Side-chain changes in a minibinder against a Leptospirillum thioredoxin family protein

Target sequence: MTGVRKFWPYLAGGALFLGVLSYLILTYRFAPVKVGMTAPDFSLKTVDGSPVHLSDYRGKVVMLNFWATWCKPCKQEMPSMEIMYEGMKQKVGDKFALIAVNENNMFYASKVAPFLKSHNIHFLIPLDPFSKLDHLYKITGVPETFIIDQNGVVAQHVIGPRNWIVRQNLEEVLSLLDKGPKTPKDYLAIKAKEADSGY

Starting binder sequence: MELNEKGLEEGLKYFGGNKEMEEFARRLFKKAKRAKKRRKEGKEAHLLLSEKELKIFRKLAKDASEEQVINLMEFIYQLMQRVKE

Predicted structure:
Amino acid sequence: MTGVRKFWPYLAGGALFLGVLSYLILTYRFAPVKVGMTAPDFSLKTVDGSPVHLSDYRGKVVMLNFWATWCKPCKQEMPSMEIMYEGMKQKVGDKFALIAVNENNMFYASKVAPFLKSHNIHFLIPLDPFSKLDHLYKITGVPETFIIDQNGVVAQHVIGPRNWIVRQNLEEVLSLLDKGPKTPKDYLAIKAKEADSGY
Amino acid sequence: MELNEKGLEEGLKYFGGNKEMEEFARRLFKKAKRAKKRRKEGKEAHLLLSEKELKIFRKLAKDASEEQVINLMEFIYQLMQRVKE
Repeated sequence: MTGVRKFWPYLAGGALFLGVLSYLILTYRFAPVKVGMTAPDFSLKTVDGSPVHLSDYRGKVVMLNFWATWCKPCKQEMPSMEIMYEGMKQKVGDKFALIAVNENNMFYASKVAPFLKSHNIHFLIPLDPFSKLDHLYKITGVPETFIIDQNGVVAQHVIGPRNWIVRQNLEEVLSLLDKGPKTPKDYLAIKAKEADSGY
Repeated sequence: MELNEKGLEEGLKYFGGNKEMEEFARRLFKKAKRAKKRRKEGKEAHLLLSEKELKIFRKLAKDASEEQVINLMEFIYQLMQRVKE
């Protein structure tokens, strides 16, 4: 005790510094992906083994969705996602991409291909059987969707299912396609208005 | 919109006289009525477009204006909601 008393100011300062440093590291490394942030890049593969890298989609508006075959609300929104995908493909072509990351773990990954066929799904389905993106994006549950602008910046973040063929639910996507990318401040202002609308 | 002939005719007005869209909308309307009947019978049913119907939708979307495509998507949304009710 006497030796510790002599160095107490340095021990207290060191503990505070380590505590602050640990807090900063944890909050920075494990913070959820938020509106206005650059979406983290990733590398995944589809059922057919084709590679998918988010960085290949710069210049496009990207709808990044997270789902699983066991997720009932995911299944409820997917028919509207397919219709919206088909419409976007015909009207804006390569300016829009829909990437629906499957979060089935490796024990249930074999259920994905039959599900896509039985539900007539034609958009891109990379597999995440080891939950790499769940950890990277800090997904709180499925379904979860990020709208990512042409510069890779998160424009909108949606928790829970939506009907994606309703004009109101497509406003941000359509605005980005028509007017191009916005600033993080613009996206945050839009997010604040949406929170007031009860979504 | 109601799942009856009056509701259908009101919805069709938004396709600008596009006969191919009207015919497709009528097909989906019949499909929605069948799905609604199945739900009333206690069966699990929802409006899901078949591969044939998605192919028709792609063709219509390619040739139509953006406004017509949006109106067709709104029509499909209304059908989905009525099936759930």

The target site combined a helical stretch, running from P79 through I83 and E86 to K91, with a loop carrying N120 and H122 and a segment from N163 to R167. The 85-residue binder faced it with its third and fourth helices and the adjoining loops. All structures and effects on binding here were computed, and none was measured at the bench. Each round made one change to the best design so far and was judged against that design.

Round 1. The binder was altered by E51K, and its predicted grip on the target loosened greatly. Binder E51, in helix 3, had rested against target N120 and hydrogen-bonded to H122. With lysine, no reliable placement of the binder emerged. Reversing the charge and removing a hydrogen-bond acceptor probably spoiled the pairing with the histidine.

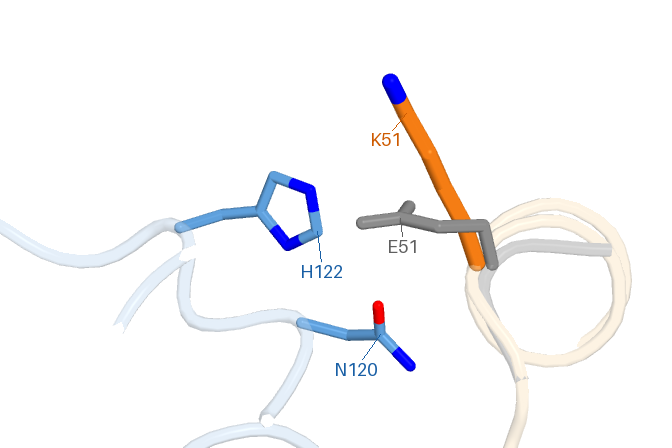
E51K laid onto the earlier design's pose near target N120 and H122, with the old side chain gray, the new one orange and target residues blue. Each close-up shows one of several predicted models, with close polar atoms joined by dashes; the description keeps to bonds found in a majority of the models.

Round 2. E51S brought a clear loss in computed complex formation. Serine hydrogen-bonded to target N120, but the bond to H122 disappeared. Binder L49 also lost its backbone bond to N120, and binder R58 its packing against target E86. A short hydroxyl apparently could not replace the reach and charge of glutamate.

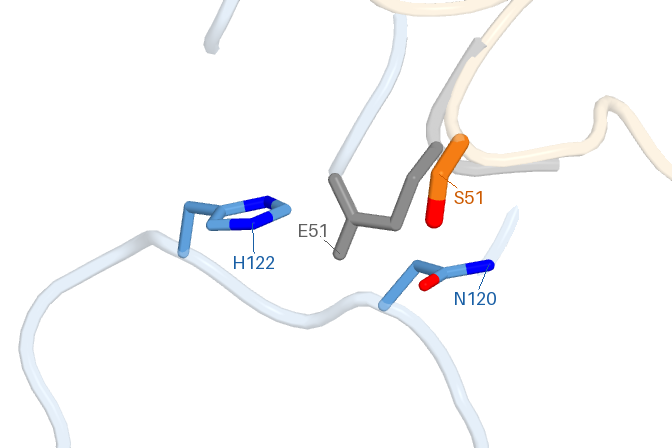
E51S beside target N120 and H122.

Round 3. The R58K variant was expected to bind far more weakly than the best design so far. Binder R58, in helix 3, had lain against target E86 and formed a salt bridge with it. Lysine kept the positive charge, yet the complex became uncertain. This suggested a need for arginine's longer reach or its flat group of hydrogen-bond donors.

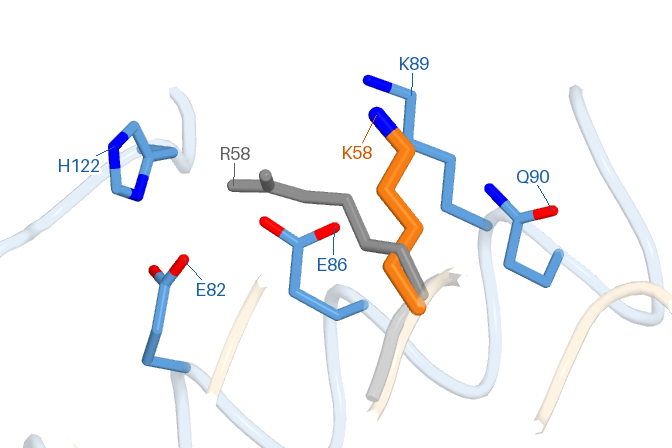
R58K among target E82, E86, K89, Q90 and H122.

Round 4. With E51H logged, predicted affinity worsened sharply. The glutamate's contacts with target N120 and H122 gave way to an unsettled binding position. Histidine can form hydrogen bonds, but its ring is bulky and lacks a negative charge, which may have made it a poor partner for this loop.

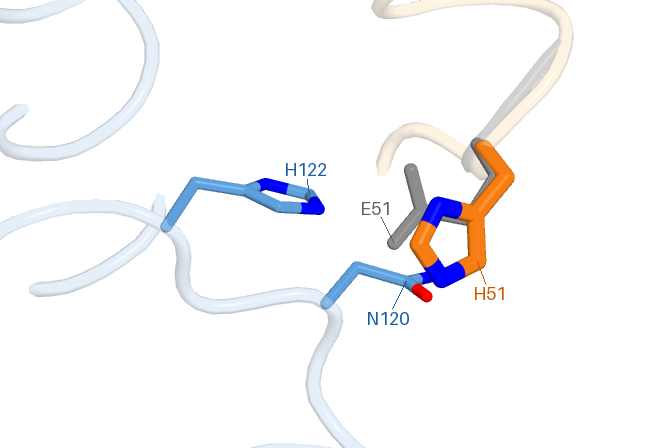
E51H next to target N120 and H122.

Round 5. For V69D, the model indicated severely impaired binding. Binder V69, in helix 4, had packed against target K91, whereas the aspartate variant could not be placed with confidence. An acid near a lysine might look attractive, but valine probably used the lysine's hydrocarbon stem, where a charge would be costly to bury.

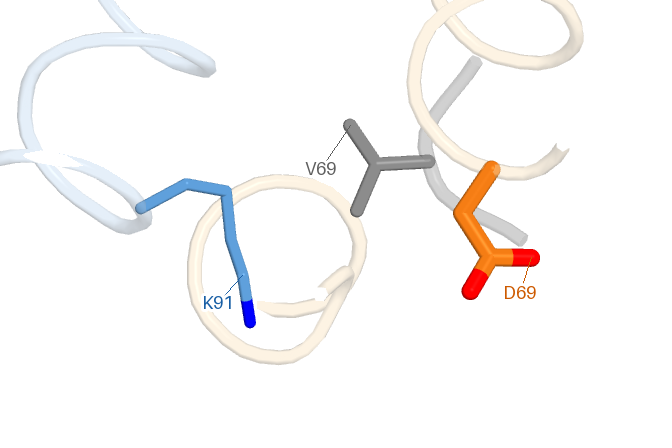
V69D superimposed on the earlier design's pose, with target K91.

Round 6. When M73S was assessed, it bound much less strongly in the prediction. Binder M73, in helix 4, had spanned target I83 and I165, linking two parts of the site. Serine left no dependable model of the complex, presumably because so small and polar a residue could not cover those hydrophobic side chains.

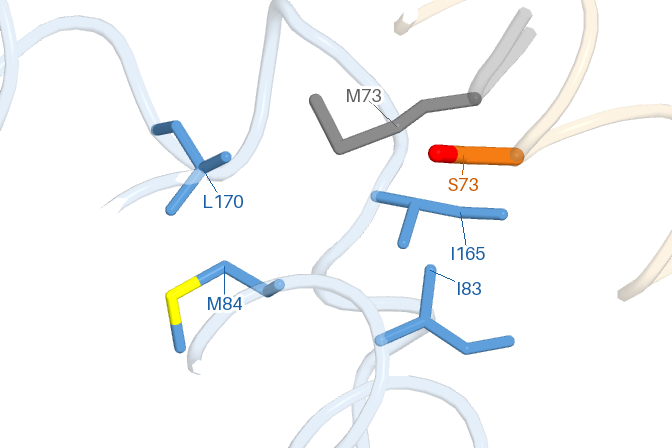
M73S with target I83, M84, I165 and L170.

Round 7. L49V greatly slackened the binder's modelled hold. Binder L49, in the loop before helix 3, had packed on target I83 while its backbone hydrogen-bonded to N120. The valine variant had no trustworthy docking position. Being shorter and branched nearer the backbone, valine may have been unable to satisfy both contacts.

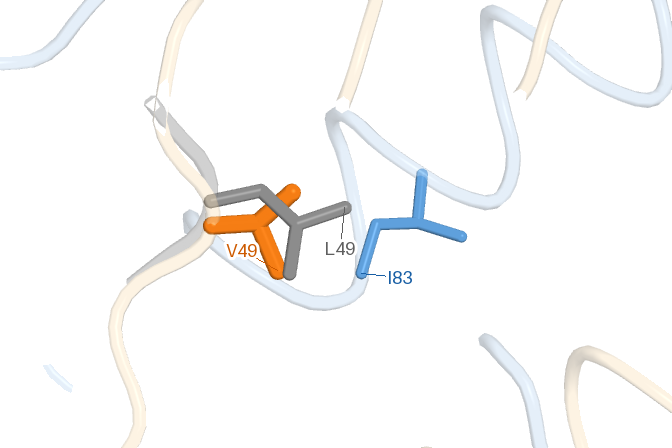
L49V near target I83.

Round 8. The computed consequence of I70D was a large loss of binding. Binder I70, in helix 4, had leaned on target R167, and with aspartate the arrangement of the two chains became doubtful. As at position 69, a nearby positive charge did not seem to compensate for the removal of nonpolar surface.

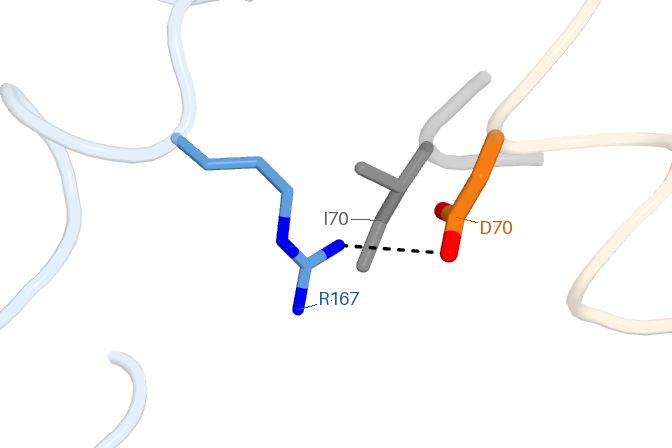
I70D alongside target R167.

Round 9. M73I was expected to bind on par with the best design so far. Isoleucine kept the methionine's contacts with target I83 and I165 and added L170. Binder E66 and I70 reached target L174, and binder N71 hydrogen-bonded to R167, while binder I76 lost contact with I165. The extra contacts yielded no evident advantage, and methionine stayed.

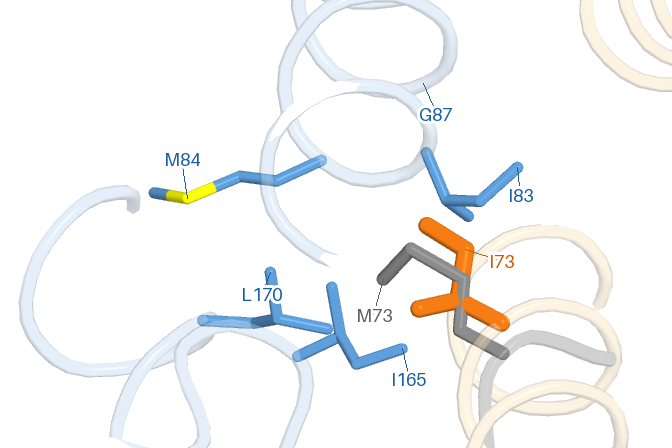
M73I amid target I83, M84, G87, I165 and L170.

Round 10. After E74K, computed affinity fell steeply. Binder E74, in helix 4, had hydrogen-bonded to the backbone of target R167, but no convincing complex was obtained with lysine. Lysine cannot accept a bond from a backbone NH, and its charge may also have been repelled by the arginine.

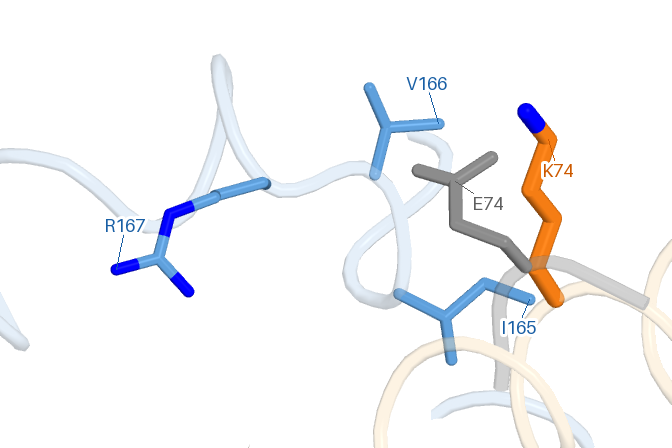
E74K by target I165, V166 and R167.

Round 11. S50L left modelled binding essentially unaltered. The binder's loop serine had only grazed target N120, and leucine did the same. Binder L49 lost its backbone bond to N120 and binder E51 its packing there, at no apparent net cost. Position 50 seemed peripheral, and the change was not kept.

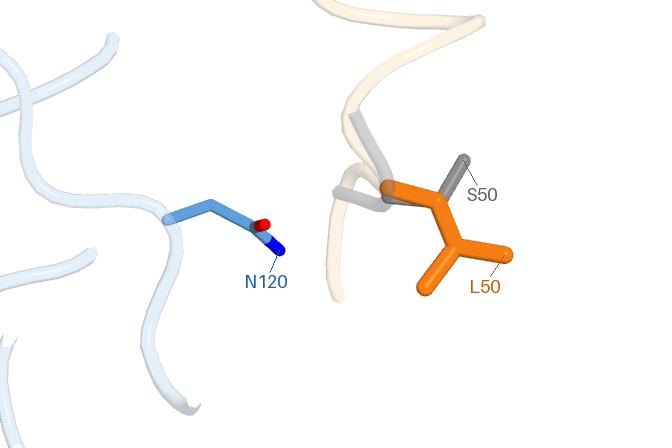
S50L close to target N120.

Round 12. On assessment, L47R was predicted to bind far less strongly. Binder L47, in the same loop, had made no consistent contact with the target, yet arginine left the complex ill-defined. The contacts did not explain this. One possibility was that leucine helped shape the loop presenting binder L48 and L49.

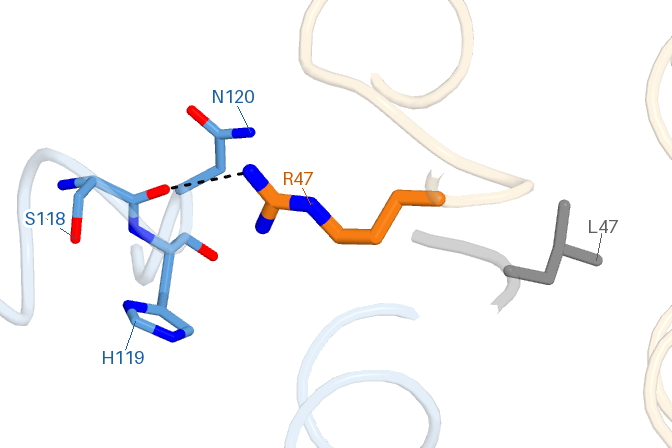
L47R in the vicinity of target S118, H119 and N120.

Round 13. The binder received M80Q, and its predicted grip plainly tightened. Binder M80, in helix 4, had packed on target I165, whereas glutamine only brushed N163 and I165. Binder N71 gained a hydrogen bond to target R167. Meanwhile, binder L49 lost its backbone bond to N120, E51 its packing on N120, and R58 its packing on E86. These shifts did not readily account for the gain, although an amide may have suited the polar edge near N163. M80Q was carried forward.

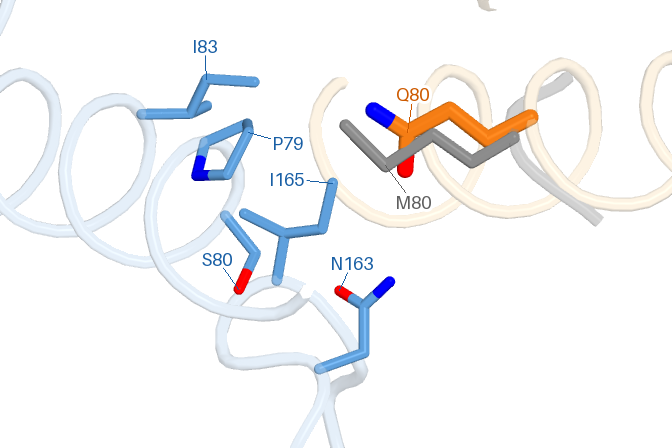
M80Q with target P79, S80, I83, N163 and I165.

Round 14. E51L, made on the M80Q design, caused a large loss in computed complex formation. Binder E51 had still been hydrogen-bonded to target H122, a bond that leucine's side chain cannot make, and the variant found no secure position. Every replacement tried here had fared worse, pointing to a preference for glutamate's combination of length and negative charge.

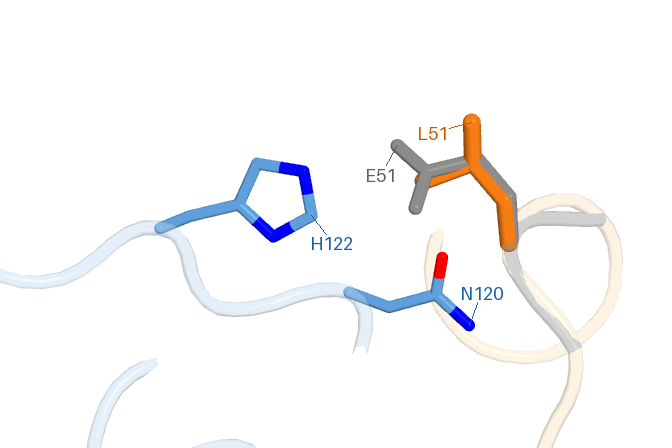
E51L overlaid on the earlier design's pose, beside target N120 and H122.

Round 15. Y77G was expected to bind far more strongly than the best design so far. Binder Y77, in helix 4, had packed on target N163, I165 and V166, while glycine instead hydrogen-bonded to N163 through its backbone. Binder L48 gained packing on target H119, and binder L49 and E51 recovered their lost contacts with N120, though binder R58 lost a contact with target Q90. Glycine usually weakens helices, but removing the ring may have let this one seat more closely. Y77G was retained alongside M80Q.

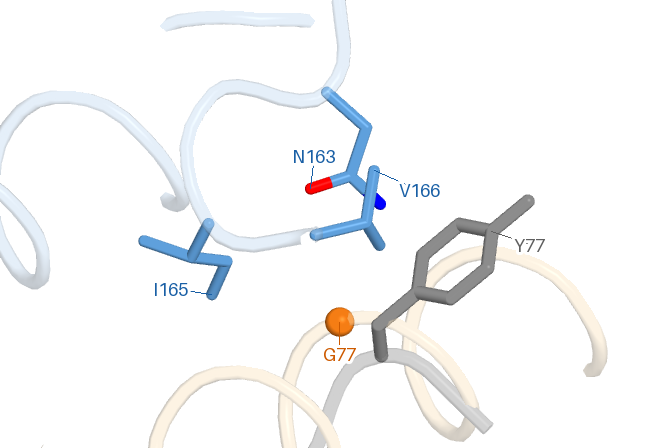
Y77G facing target N163, I165 and V166.

Round 16. M73L was entered next, and predicted affinity dropped heavily. In the best design so far, binder M73 packed on target I165 and L170. Leucine touched I83 and I165 instead, and binder I76 lost its packing on I83. Since isoleucine had been tolerated and had reached L170, shape probably mattered as well as hydrophobicity, although that comparison preceded M80Q and Y77G.

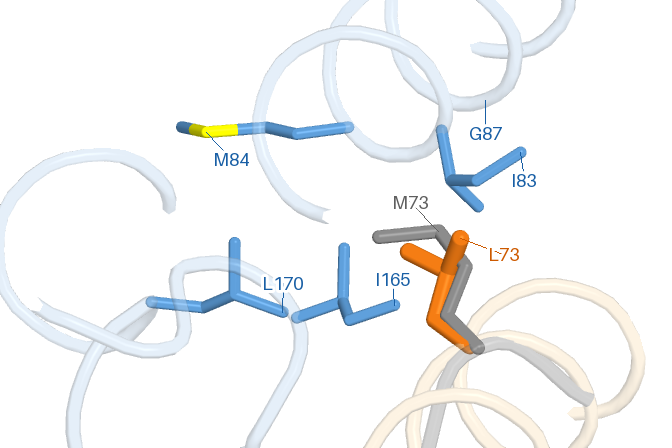
M73L surrounded by target I83, M84, G87, I165 and L170.

Round 17. The model showed about the same binding for D63S. Neither aspartate nor serine at this position in the binder's helix 3 made lasting contact with the target, which probably explained the indifference. The change was set aside.

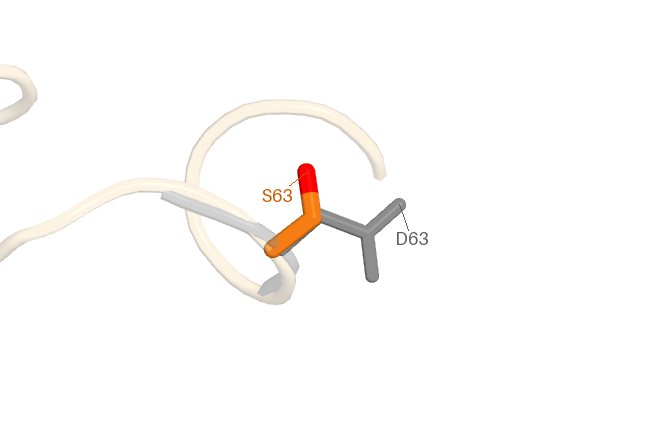
D63S, with no target residue near enough to be drawn.

Round 18. Binding was assessed for E74D, and the variant was predicted to bind clearly more strongly. Aspartate preserved the glutamate's backbone-to-backbone bond with target I165 and its bond to the backbone of R167, but packed on R167 in place of V166. Binder Q80 gained a hydrogen bond to target N163, while binder I70 lost its packing on R167. The shorter acid plausibly kept the bonding chemistry that lysine lacked while fitting a closer interface. E74D was kept.

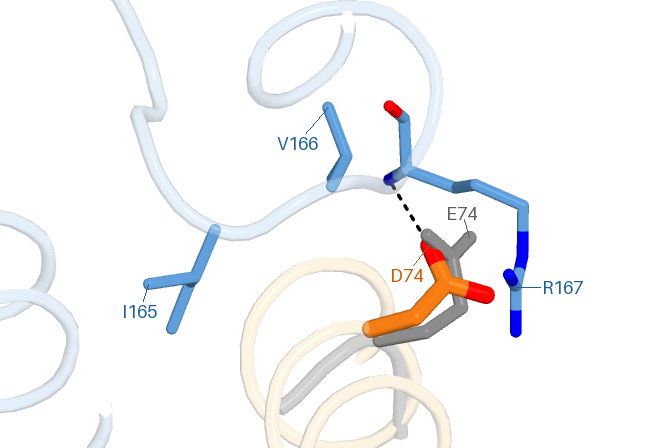
E74D against target I165, V166 and R167.

The best design overall carried E74D+Y77G+M80Q, all in helix 4. It was predicted to bind far better than the starting design, with a confidently modelled interface.

Final binder sequence: MELNEKGLEEGLKYFGGNKEMEEFARRLFKKAKRAKKRRKEGKEAHLLLSEKELKIFRKLAKDASEEQVINLMDFIGQLQQRVKE

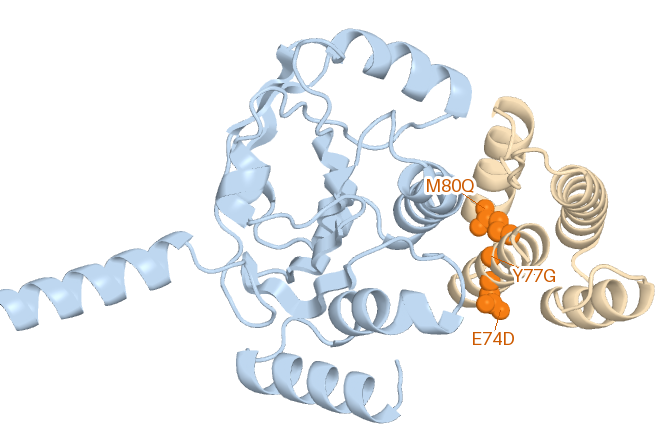
The whole final complex, with the target pale blue, the binder pale orange and the side chains that differ from the start shown as orange spheres.

For this target, the predictions favored hydrophobic cover over I83 and I165, supplied in the final model by binder L49, F57, M73 and I76. Shape counted: leucine was preferred to valine at 49, and methionine to leucine or serine at 73, where isoleucine was tolerated in the starting design. Binder V69 and I70, finally resting on target K91 and L174, were better left nonpolar than made acidic. Among the polar contacts, the predictions favored glutamate at binder 51 for target H122, arginine at 58 for target E86, and a short acid at 74 for the backbone of target R167.

Near target N163, the favored arrangement was glycine at binder 77 and glutamine at 80, in place of tyrosine and methionine. Binder positions 50 and 63 tolerated the replacements tried. The changes to avoid, by these predictions, were lysine at 51, 58 or 74, serine, histidine or leucine at 51, and arginine at 47, even though the original leucine there had no steady contact with the target.